User: The target is a Brachyspira protein containing the N-terminal domain of the magnesium transporter MgtE, and the binder is a nanobody.

Target sequence: MLKELLLPEIEDLIEQNQWEDISEILSLWQEAETADLITSIKKNEDKINIFKTLPKEYSIKVFPELVSIDQEHIIESMTDDEKKRIT

Starting nanobody: QVQLQESGGGLVQAGGSLRVSCAASGRNFRLLSFAWFRQAPGKEREFLAAMLADGIIQYGDSVRGRFTISRDYAKNSVDLQLDGLRPEDTAVYYCAATYAFGGMDEPEPFAYWGQGTQVTVSS

Where do they meet?

Expert: At a mostly helical site, where the target's hydrophobic L6, L13, I25, L28 and W29 mix with acidic E9, D21, E24 and E33. The nanobody engages it mainly through CDR1 and CDR3. Numbering is sequential along each chain. All structures and binding changes here are computed, not measured.

User: What do the nanobody substitutions N28L, R30N and L31Q do?

Expert: Predicted affinity falls sharply. Originally, N28 hydrogen-bonds to target D21, L31 rests against L6, E9 and I25, and R30 only grazes the site. The design has no reliable pose, but losing that bond and making position 31 polar are plausible costs.

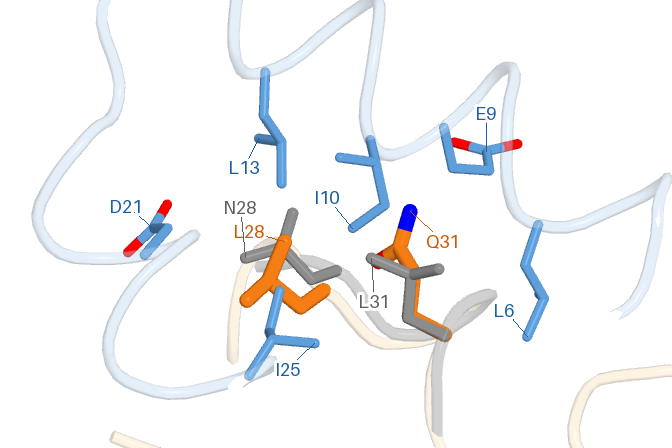
L31Q and N28L laid onto the earlier pose near target L6, D21 and I25, with old side chains gray, new ones orange and target residues blue. The close-ups each come from a single predicted structure, whose polar contacts are dashed; the text follows the consensus of the predictions, so the two can differ.

User: What about R27A, L31S and F101I?

Expert: This design scores far below the start. Alanine cannot keep R27's salt bridge to target D21 or hydrogen bond to Q18, serine shrinks position 31, and isoleucine removes the ring against L6, W29 and E33. Any of these might matter, and the new pose is uncertain.

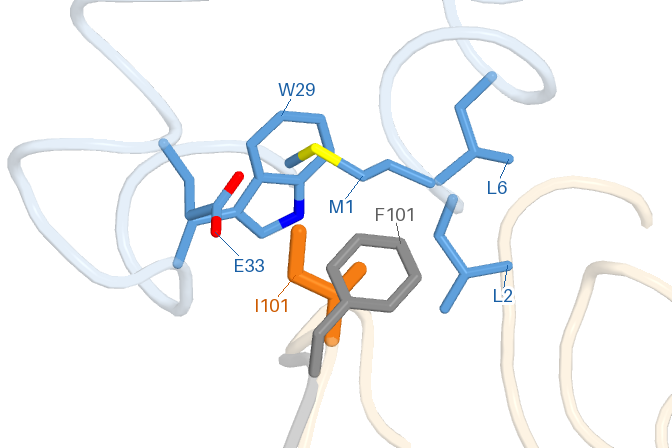
F101I beside target L6, W29 and E33.

User: And N28F, A53F and D54W?

Expert: They are predicted to diminish binding. Large rings replace N28, which bonds to target D21, and two CDR2 residues near target L5 and L6. Crowding or the lost bond could be responsible, though no dependable pose shows which.

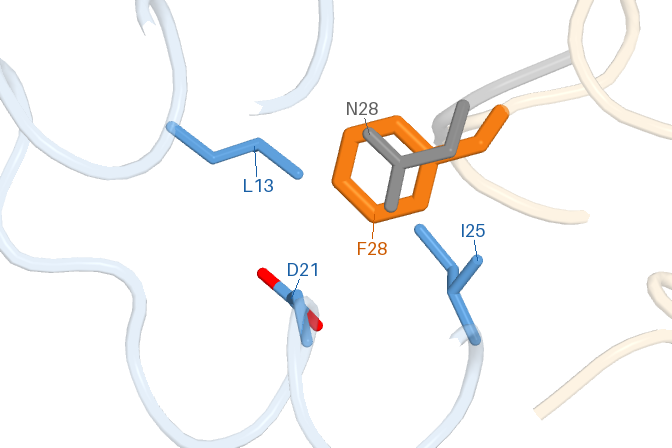
N28F near target L13, D21 and I25.

User: What does Y112W do?

Expert: Predicted affinity rises, so this becomes the parent sequence, the basis for further substitutions and comparisons. In CDR3, tyrosine hydrogen-bonds to target E24 and touches L28, whereas tryptophan lies against E24. Binder L31 also loses target I25, so the contacts do not readily explain the gain.

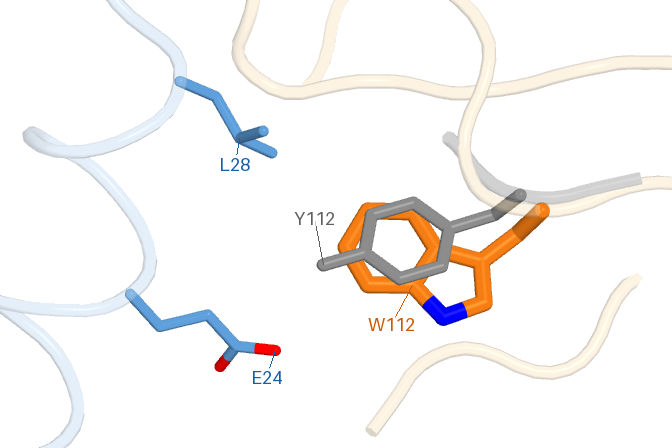
Y112W with target E24 and L28.

User: How does F101Y fare?

Expert: It is predicted to impair binding severely. Phenylalanine sits against target L6 and W29, while tyrosine contacts L2 instead, and binder R27 loses its bond to Q18. The added hydroxyl may be a poor match for that hydrophobic patch.

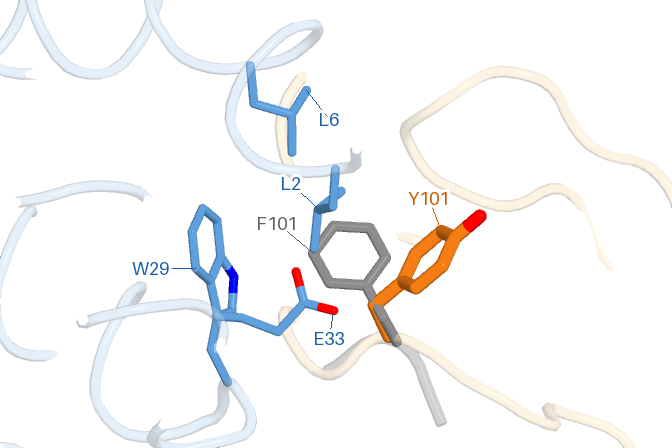
F101Y among target L2, L6, W29 and E33.

User: What happens with R30S, A53Y and D54S?

Expert: The design scores below the parent sequence. There, R30 forms a salt bridge with target E9 and D54 touches L2, but neither serine holds a steady contact. Y53 reaches target L2 as well as L6, apparently without making up for those losses.

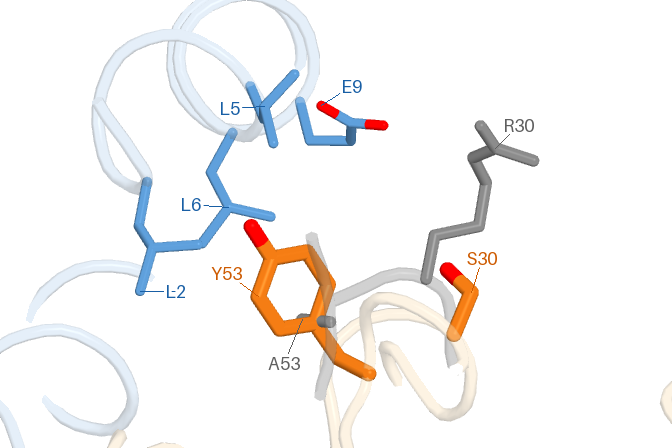
A53Y and R30S near target L2, L6 and E9.

User: And R27Y, L31Y and W112I?

Expert: Together they are predicted to be very damaging, and the pose is unresolved. They remove the charge paired with target D21, take the tryptophan away from E24, and introduce a hydroxyl-bearing ring where leucine meets L6, E9 and I10. Their effects cannot be separated.

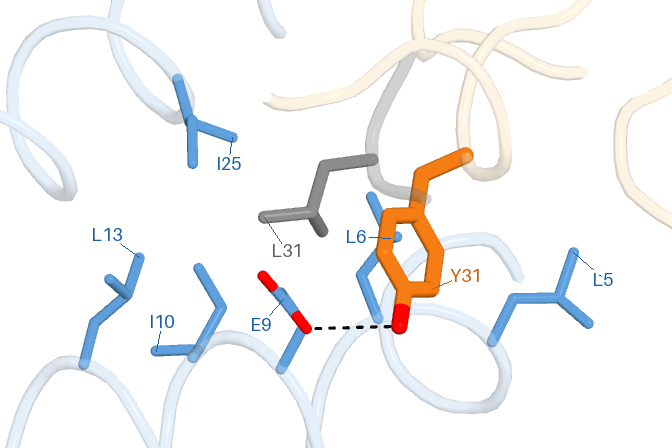
L31Y beside target L6, E9 and I10.

User: What about Y99F?

Expert: Predicted affinity falls. Both rings lie against target E24, I25 and L28, and both residues keep a backbone hydrogen bond to W29. These contacts leave the preference for tyrosine's hydroxyl unexplained.

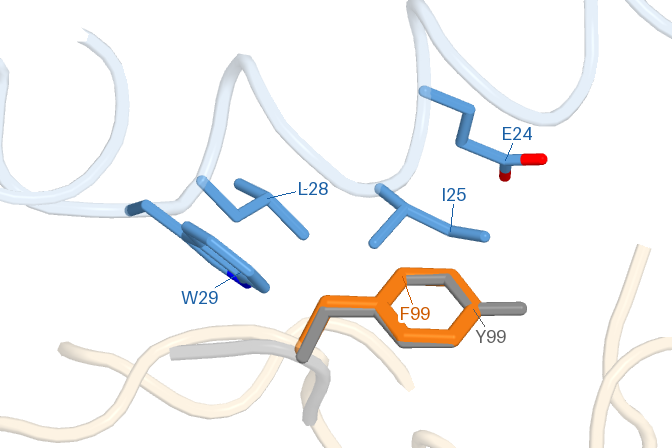
Y99F with target E24, I25, L28 and W29.

User: How about R30G with Y99S?

Expert: The pair is predicted to diminish binding. Glycine gives up the salt bridge to target E9. Serine keeps I25 and W29 and bonds to I25's backbone, but no longer covers E24 or L28. Binder R27 and N28 also lose their polar links to target D21, so the cost may be spread across both loops.

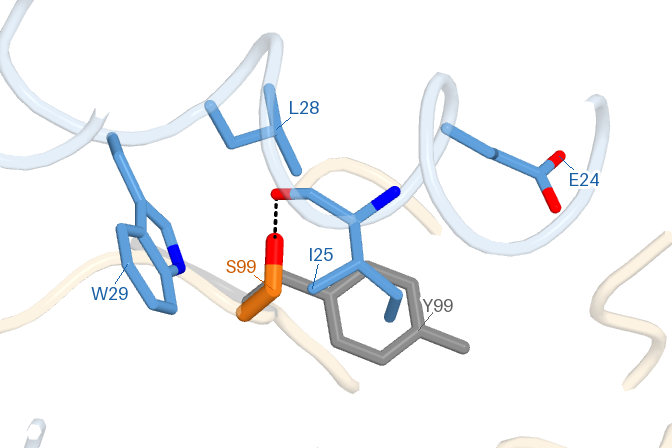
Y99S near target E24, I25, L28 and W29.

User: What do Y99L and F101Y do together?

Expert: They score far below the parent sequence. Leucine removes the ring spanning target E24, I25 and L28, while tyrosine alters the one against L6 and W29. No trustworthy pose emerges, and since F101Y is very costly alone, this design says little about leucine.

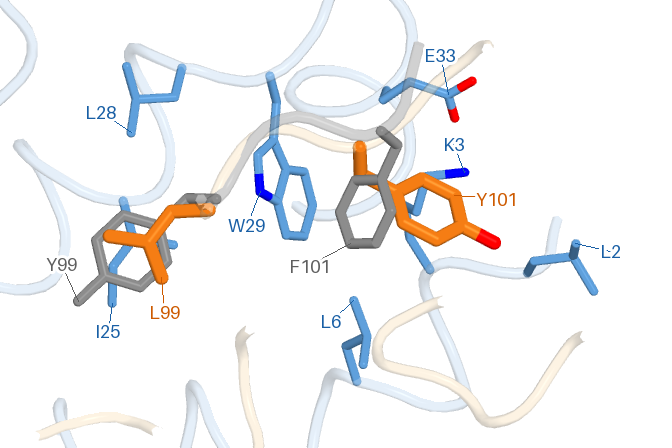
F101Y and Y99L beside target L6, I25, L28 and W29.

User: And L31H with D54E?

Expert: Predicted affinity falls steeply. Histidine brings polarity to the position facing target L6, E9 and I10, and glutamate lengthens the acidic side chain beside L2. Poorer hydrophobic packing is a reasonable guess, but the nanobody cannot be placed with confidence.

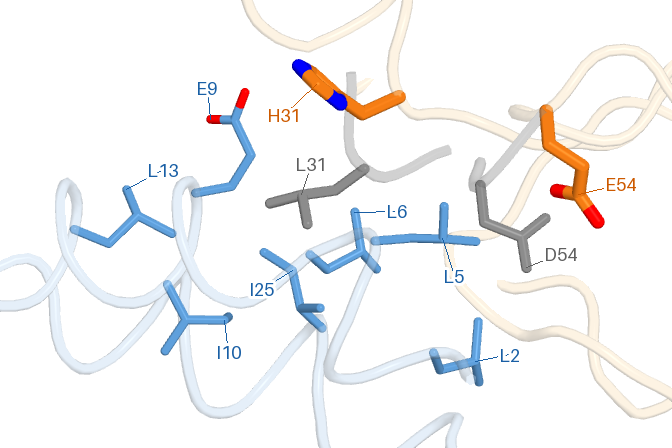
L31H and D54E near target L2, L6, E9 and I10.

User: What does A100L do?

Expert: It is predicted to impair binding greatly. Alanine's methyl group sits against target L28, between the binder's Y99 and F101. Leucine yields no reliable pose, suggesting that this part of CDR3 has little room for a larger side chain.

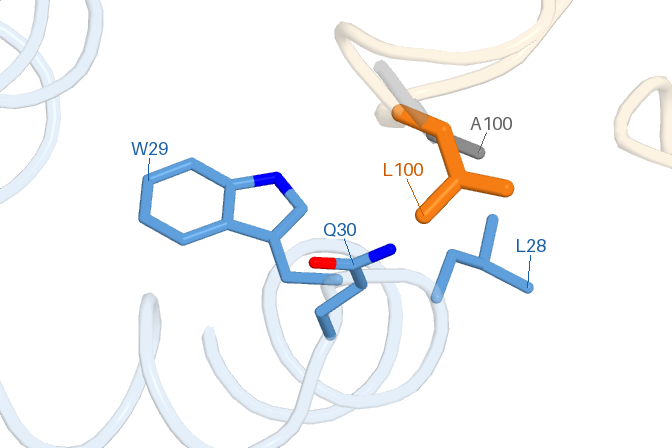
A100L with target L28, W29 and Q30.

User: How do R27L, L31R and F101V fare?

Expert: They are predicted to be highly damaging. The salt-bridge partner of target D21 disappears, a charge replaces the leucine against L6 and I10, and valine offers W29 less surface than phenylalanine. With the pose uncertain, each is only a possible cause.

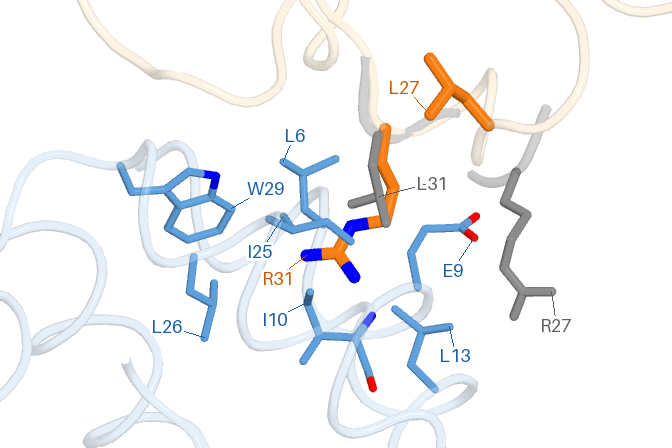
L31R and R27L laid onto the earlier pose, with target L6, E9, I10 and I25.

User: What about Y99L alone?

Expert: It scores far below the parent sequence and has no dependable pose. Branched leucine may fit poorly where the flat ring covers target E24, I25 and L28. Lost size alone seems insufficient as an explanation, because the design with serine here suffers less.

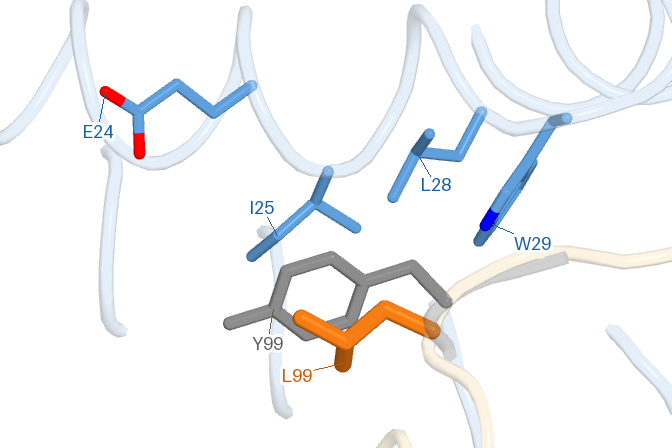
Y99L beside target E24, I25, L28 and W29.

User: And L31F with A100G?

Expert: The pair is predicted to boost binding and joins W112 in the parent sequence. F31 keeps leucine's contacts with target L6, E9 and I10 and extends to L13 and I25. G100 only brushes L28 and W29, while binder W112 now touches L28. Fuller hydrophobic packing by F31 could explain the gain, but neither substitution is tested alone.

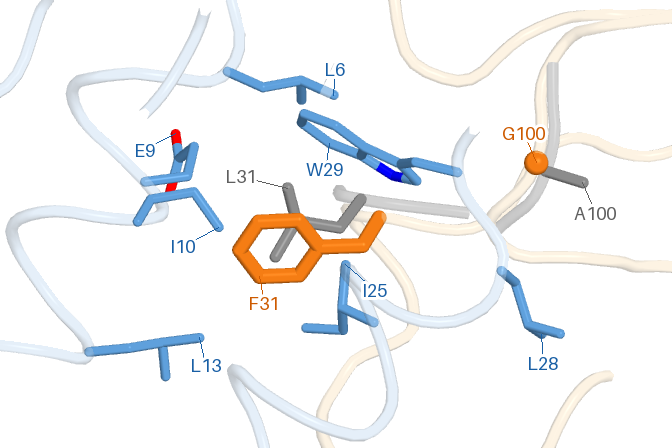
L31F and A100G with target L6, I10, L13, I25 and L28.

User: What happens with A53V, I57T and G102Y?

Expert: Predicted affinity rises, and all three enter the parent sequence. V53 stays against target L6, Y102 reaches Q30 where glycine has no steady contact, and position 57 remains off the interface. Binder F101 trades target L6 for E33. The added surface at 53 or 102 may help, though the credit cannot be divided.

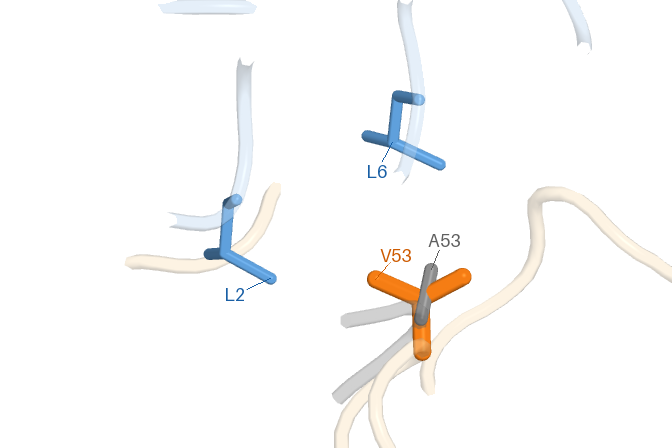
A53V near target L2 and L6.

User: How about E106R, F110L and W112Y?

Expert: They are predicted to be tolerated, scoring about level, so the parent sequence stays. Positions 106 and 110 make no lasting target contact before or after. Y112 touches target L28 as tryptophan does and adds a hydrogen bond to E24, suggesting that either ring can serve in this setting.

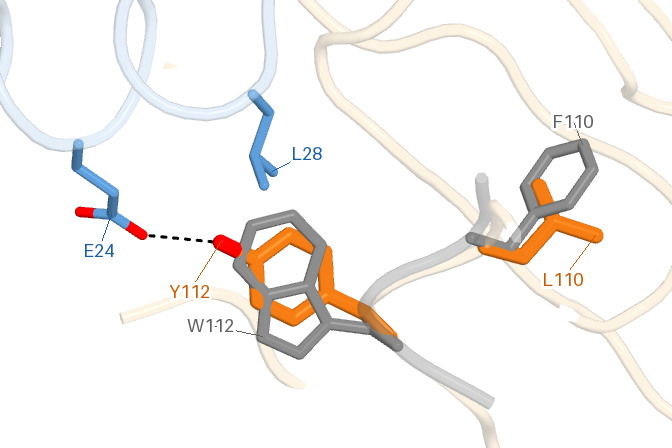
W112Y and F110L with target E24 and L28.

User: Which design comes out best overall?

Expert: The one carrying L31F, A53V, I57T, A100G, G102Y and Y112W. Its predicted binding is far better than the start's, and its interface is modelled with confidence.

Final sequence: QVQLQESGGGLVQAGGSLRVSCAASGRNFRFLSFAWFRQAPGKEREFLAAMLVDGITQYGDSVRGRFTISRDYAKNSVDLQLDGLRPEDTAVYYCAATYGFYGMDEPEPFAWWGQGTQVTVSS

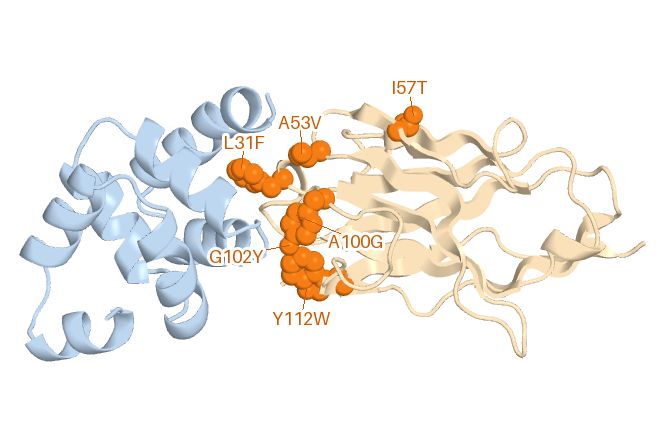
The final complex, with the target pale blue, the binder pale orange and side chains that differ from the start as orange spheres.

User: What does this target want from a binder?

Expert: The predictions favor hydrophobic and aromatic packing supported by polar partners for the target's acids. On the binder, that means phenylalanine at 31 against target L6, I10, L13 and I25, tyrosine at 99 across E24, I25 and L28, and phenylalanine at 101 against W29. Binder R27 and N28 pair with target D21, and R30 with E9, although these three are only ever changed alongside other positions.

They also favor alanine or glycine at 100 and an aromatic residue at 112, with V53 and Y102 as possible contributors. They disfavor leucine at 99 or 100, removing the hydroxyl at 99 and adding one at 101. Designs with polar or charged residues at 31 all score poorly, though each carries other substitutions too.